Q: The most distinctive feature of this site is a tryptophan, set in a loop of the target, that the binder presses against. The target is a lipocalin-like domain-containing protein from a Myxococcales bacterium, and its sequence is: MRIVSILFAFTLLTACASEHESLQGTWSTNFDTEETITEDAWGANTIDQWDASTNTVIVRTPDDAEWSPGTYSKIIYTDPVEESFYYCIAAFGKETAEAALNEEVSVDDSDPDNAGCGDFAWTKMTLK
The binder is a minibinder of 64 residues, and the starting sequence is: QSLFEKLQEEFKKNKSPKAKRIIKNALQLMLFNGLMDKKKPSEEDKELVEKIDELIEEIDKDDQ
Which tryptophan is it, and what lies around it?

A: It is the target's Trp67. In the starting design, the binder's Pro41, Lys46 and Val49 rest against it. The binder's second helix covers the rest of the site: strand residues such as the target's Ile75, Ile89 and Phe92, and a loop running from Asn114 to Trp122. A short binder loop, from Met36 to Pro41, links the two regions. All of this is computed, structures and outcomes alike; none of it is measured. Each round changes one binder residue in the current lead, and a change is kept only if the prediction improves.

Q: Start in that loop, with arginine in place of Lys38. What does the lysine do there?

A: Its backbone shares a hydrogen bond with the backbone of the target's Glu66. With arginine, predicted affinity decreases sharply, so the starting design remains the current lead. The model doesn't settle on a reliable placement for the variant, so no new contacts can be read. Both side chains are positively charged, and the contacts don't explain the size of the loss.

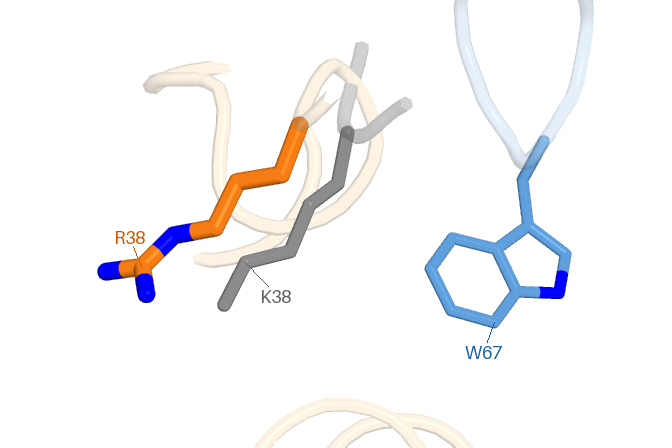
Close-up of arginine (orange) in place of the binder's Lys38 (gray), with the target's Trp67 in blue. Throughout, dashed lines are the polar contacts of just the one model drawn; the text goes by what most predictions agree on, which may be fewer bonds.

Q: Next is isoleucine in place of Gly34, near the end of the second helix. The glycine has no lasting contact with the target.

A: The change is predicted to weaken binding by a large margin, and the lead stands. Again the variant has no trustworthy pose. Isoleucine adds bulk where there was no side chain at all, which may be what the model disfavors.

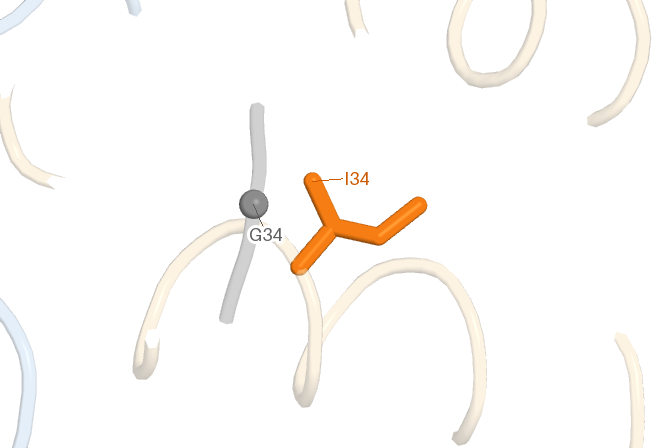
Close-up of isoleucine in place of the binder's Gly34, with no target residue near enough to be drawn.

Q: What about aspartate in place of Asn25, in the middle of that helix?

A: Asn25 is busy. It lies against the target's Phe31, Phe120 and Ala121, and hydrogen-bonds to the backbone of Ala121 and to Thr123. With aspartate, predicted affinity drops heavily, and the change is not kept. The new contacts are too uncertain to describe. The two side chains are close in size, so the likely problem is a negative charge replacing a neutral amide.

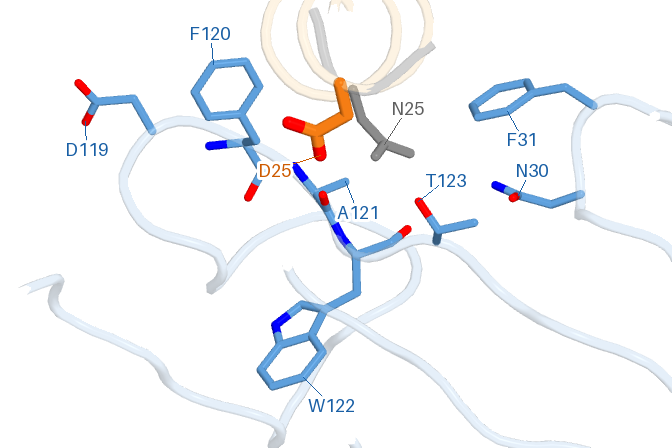
Close-up of aspartate in place of the binder's Asn25, laid onto the earlier design's pose, with the target's Asn30, Phe31, Asp119, Phe120, Ala121, Trp122 and Thr123.

Q: Then valine in place of Phe32, which sits on the same helix among the target's Val59, Ile75, Ile89 and Phe92?

A: Binding is predicted to weaken greatly, so Phe32 stays in the lead. No dependable pose comes with the variant. Valine is nonpolar too, but much smaller and not aromatic, so it probably fills this greasy patch poorly.

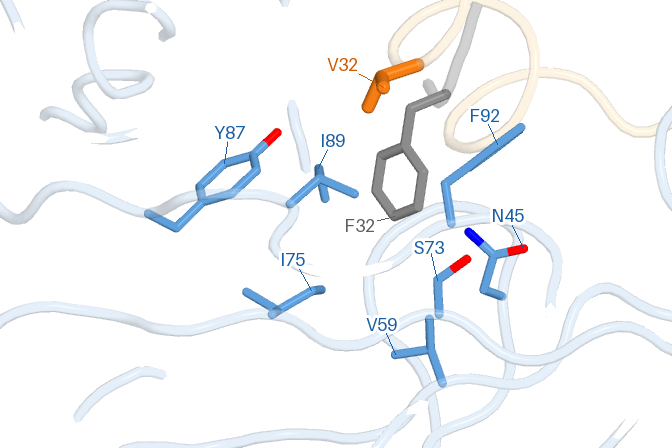
Close-up of valine in place of the binder's Phe32, with the target's Asn45, Val59, Ser73, Ile75, Tyr87, Ile89 and Phe92.

Q: Glutamate in place of Lys24 reverses a charge. The lysine lies along the target's Asp119 and Phe120.

A: Predicted affinity decreases a great deal, and the lead is unchanged. The model is unsure where the variant sits. A likely reason is repulsion: glutamate brings a negative charge close to the negative Asp119, where lysine brings a positive one.

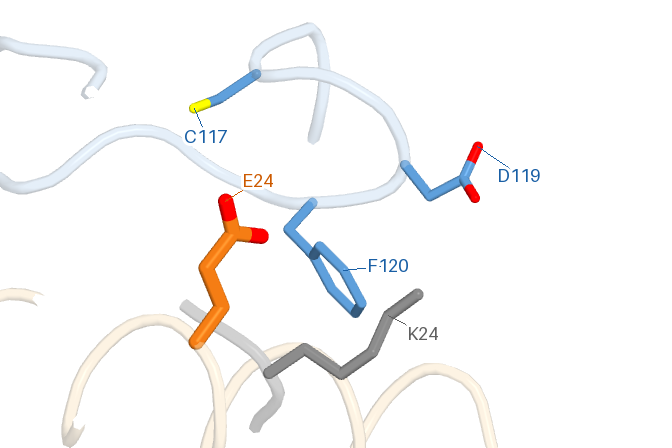
Close-up of glutamate in place of the binder's Lys24, with the target's Cys117, Asp119 and Phe120.

Q: Back to the loop, with methionine in place of Asp37. The aspartate touches the target's Ala44.

A: This too is predicted to weaken binding strongly, and Asp37 remains. The placement of the methionine is unreliable. A nonpolar side chain might seem suited to a spot beside an alanine, so the contacts leave this result unexplained.

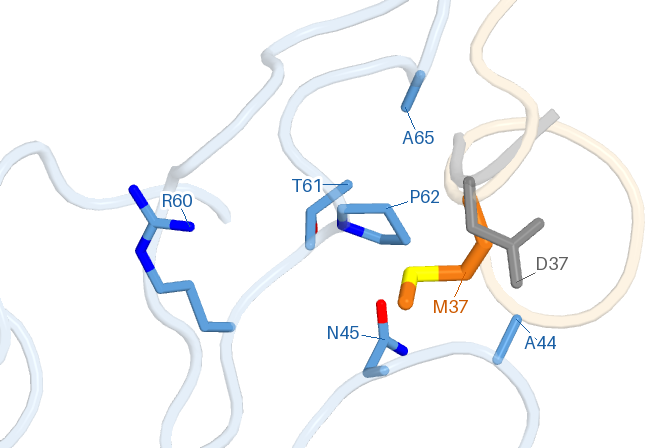
Close-up of methionine in place of the binder's Asp37, laid onto the earlier design's pose, with the target's Ala44, Asn45, Arg60, Thr61, Pro62 and Ala65.

Q: Asn25 comes up again, this time with leucine in its place. The contacts at stake are the same: Phe31, Phe120, Ala121 and Thr123 of the target.

A: Predicted affinity again falls far below the lead's, and asparagine is retained. No firm pose emerges. Leucine is uncharged but can't form side-chain hydrogen bonds. Taken with the aspartate result, this suggests that the position needs a side chain both polar and neutral.

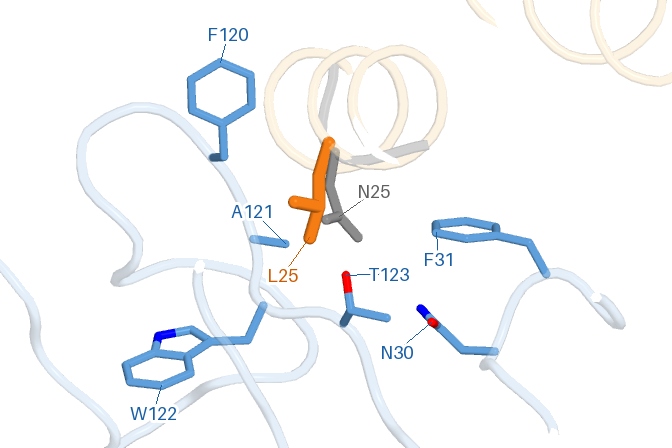
Close-up of leucine in place of the binder's Asn25, laid onto the earlier design's pose, with the target's Asn30, Phe31, Phe120, Ala121, Trp122 and Thr123.

Q: Lysine in place of Asn33 puts a positive charge where the asparagine hydrogen-bonds to the target's Glu35. How does that fare?

A: Much worse than the lead, by the model's prediction, so the change is dropped. The lysine's position can't be trusted. Opposite charges should attract, so simple charge reasoning doesn't account for this outcome, and neither do the contacts.

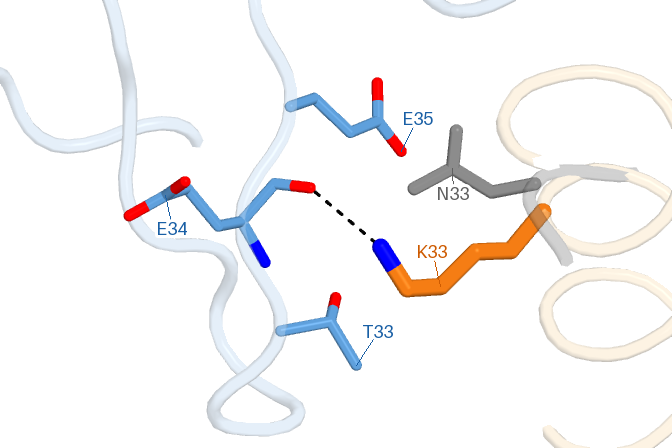
Close-up of lysine in place of the binder's Asn33, with the target's Thr33, Glu34 and Glu35.

Q: Proline in place of Met36, where the second helix gives way to the loop? The methionine reaches the target's Phe92.

A: The model predicts a large loss of affinity, and the methionine stays. There is no reliable view of the new contacts. Proline is shorter and more rigid, so it probably can't replace methionine's long, flexible reach.

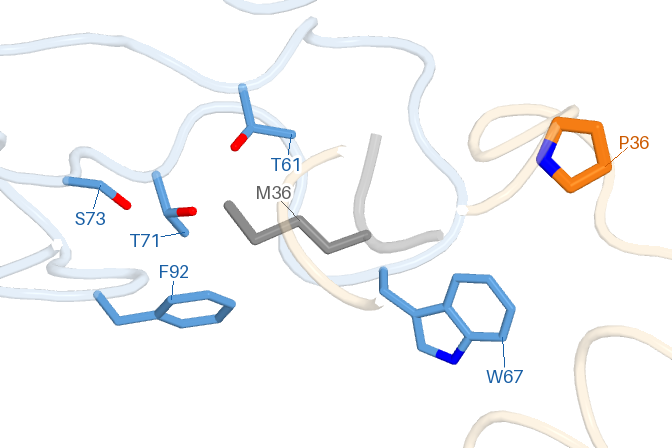
Close-up of proline in place of the binder's Met36, laid onto the earlier design's pose, with the target's Thr61, Trp67, Thr71, Ser73 and Phe92.

Q: Now phenylalanine in place of Leu35, at the end of the helix, where the leucine makes only marginal contact with the target's Trp67.

A: Binding is predicted to weaken markedly, and the lead holds. The model offers no clear pose. An extra aromatic ring near a tryptophan could sound attractive, but phenylalanine is bulkier than leucine and may not fit here. The contacts alone don't settle it.

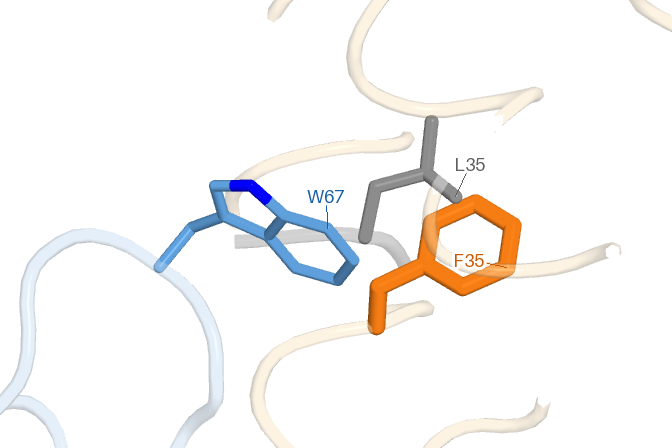
Close-up of phenylalanine in place of the binder's Leu35, with the target's Trp67.

Q: Valine in place of Ala26 is a modest increase in size. The alanine sits on the second helix against the target's Phe31.

A: Predicted affinity decreases, though less drastically than in the rounds so far. Alanine is kept. The variant's pose is uncertain, but the added bulk may crowd a close contact.

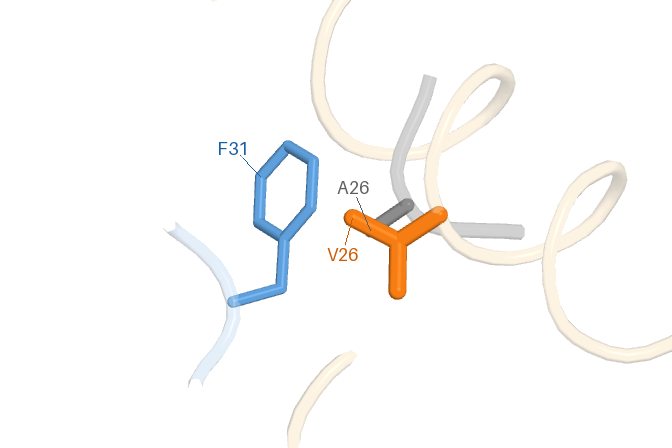
Close-up of valine in place of the binder's Ala26, with the target's Phe31.

Q: Position 37 returns, with proline in place of Asp37, the loop residue beside the target's Ala44.

A: Here predicted affinity increases by a large margin, and the proline variant becomes the current lead. Pro37 keeps the contact with Ala44 and adds one with the target's Pro62. Elsewhere, the binder's Ile22 now meets Phe31, and the backbone of Phe32 hydrogen-bonds to Asn45. In exchange, Leu29 loses its contact with Thr123, and Asn33 its hydrogen bond to Glu35. Methionine fails at this position, so being nonpolar isn't enough; proline's compact, rigid shape is the likelier advantage.

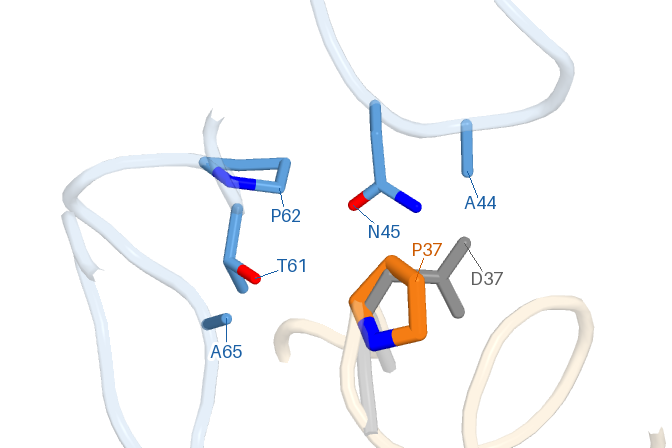
Close-up of proline in place of the binder's Asp37, with the target's Ala44, Asn45, Thr61, Pro62 and Ala65.

Q: With Pro37 in place, consider arginine in place of Gln28. The glutamine lies on the second helix against the target's Ile89, Phe92 and Phe120.

A: This change is predicted to strengthen binding, and it joins Pro37 in the current lead. Arg28 keeps all three contacts, and its side chain also hydrogen-bonds to the backbone of Ile89. A longer side chain that adds a polar contact without giving up the nonpolar ones is a plausible reason.

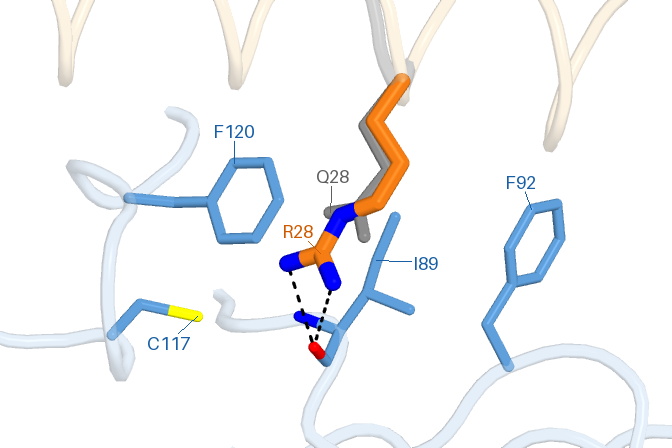
Close-up of arginine in place of the binder's Gln28, with the target's Ile89, Phe92, Cys117 and Phe120.

Q: Would arginine in place of Ile22 do something similar? The isoleucine touches the target's Phe31 from the same helix.

A: No: predicted affinity decreases, and Ile22 stays. Arg22 still touches Phe31. Around it, Lys18 gains a hydrogen bond to Asn114, Arg21 trades Ala115 for Gly116, and Lys24 reaches Asp119. But Asn25 loses its hydrogen bond to the backbone of Trp122, and Met36 its contact with Phe92. A charged side chain probably suits the place beside Phe31 less well than a greasy one.

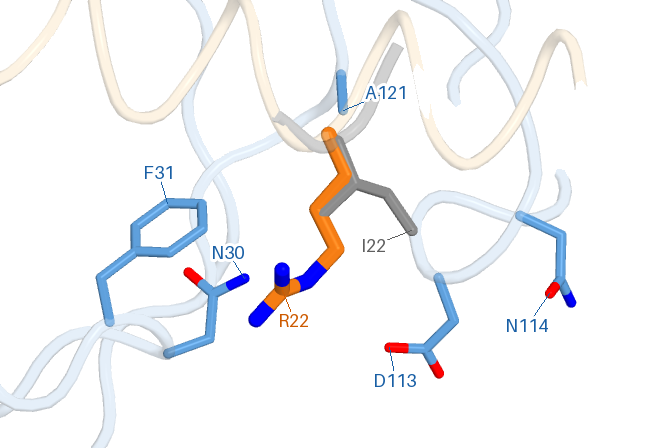
Close-up of arginine in place of the binder's Ile22, with the target's Asn30, Phe31, Asp113, Asn114 and Ala121.

Q: Next, asparagine in place of Met36. In the current lead, the methionine touches both Trp67 and Phe92 of the target.

A: The change is predicted to weaken binding severely, so it goes no further. Asn36 has no lasting contact with the target. Pro37 also loses Ala44 and Pro62, and Lys38 its backbone hydrogen bond with Glu66. Lys18 gains a hydrogen bond to Asn114, and Leu29 gains contacts with Tyr87 and Thr123. Asparagine is shorter and polar, a poor substitute beside two aromatic residues; like proline, it lacks methionine's long nonpolar chain.

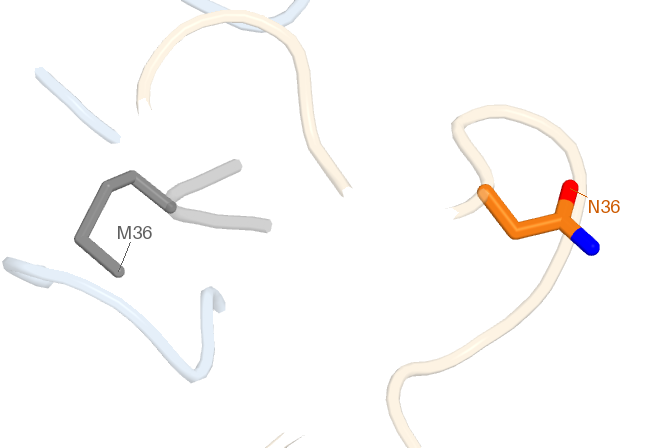
Close-up of asparagine in place of the binder's Met36, with the old binder laid onto the new pose and no target residue near enough to be drawn.

Q: And glutamate in place of Pro41, at the far end of the loop, where the proline meets the target's Glu66 and Trp67?

A: Predicted affinity falls steeply, and proline is retained. Glu41 finds no stable partner on the target. Met36 loses Trp67 and Phe92, and Lys38 its backbone link to Glu66. Leu29 now touches Tyr87, Leu31 touches Trp67, and Asn33 hydrogen-bonds to Tyr87. A negative charge placed near Glu66 is a likely cause.

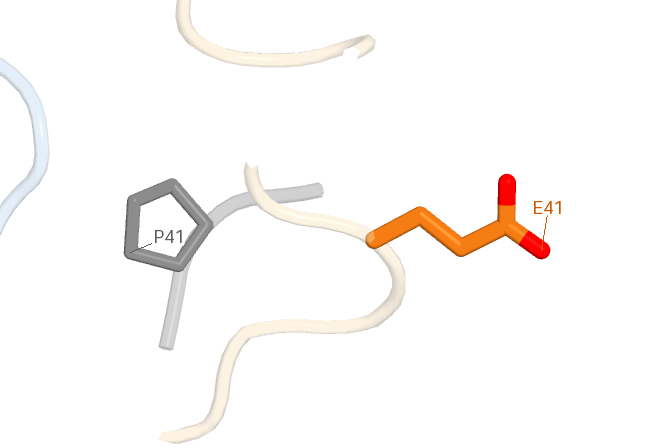
Close-up of glutamate in place of the binder's Pro41, with the old binder laid onto the new pose and no target residue near enough to be drawn.

Q: Which design leads once all the rounds are compared?

A: The one carrying proline at 37 and arginine at 28, predicted to bind far more strongly than the starting design. Its sequence is: QSLFEKLQEEFKKNKSPKAKRIIKNALRLMLFNGLMPKKKPSEEDKELVEKIDELIEEIDKDDQ

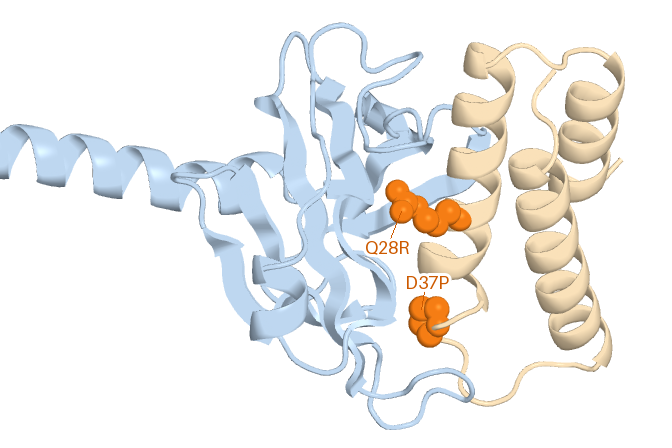
The whole final complex, with the target in pale blue, the binder in pale orange, and the side chains that differ from the start as orange spheres.

Q: So what does this target want from a binder?

A: The predictions favor a helix with a nonpolar face and a few well-placed polar groups, followed by a snug loop. On the helix, position 32 wants a large aromatic side chain for the patch around the target's Ile75, Ile89 and Phe92. Position 25 wants a neutral amide; neither a charge nor a purely greasy side chain serves. Position 28 does best with arginine, which combines nonpolar contact with a hydrogen bond. Position 24 favors a positive charge near Asp119, and position 22 a nonpolar side chain against Phe31.

In the loop, position 36 calls for a long, flexible nonpolar side chain between Trp67 and Phe92. Position 37 favors proline, but the same residue at 36 is predicted to be harmful, so its value depends on the exact place. Proline also suits position 41, beside Trp67.

What to avoid is extra bulk at positions 26, 34 and 35, and negative charge facing Asp119 or Glu66. Lys38 and Asn33 are best left alone, though the reasons are unclear. Other contacts, such as the salt bridge from the binder's Lys39 to the target's Asp64, look useful but are never tested by a change. Most of the unfavorable changes are tried only before Pro37 and Arg28 are in place, so their effect in the final design remains open.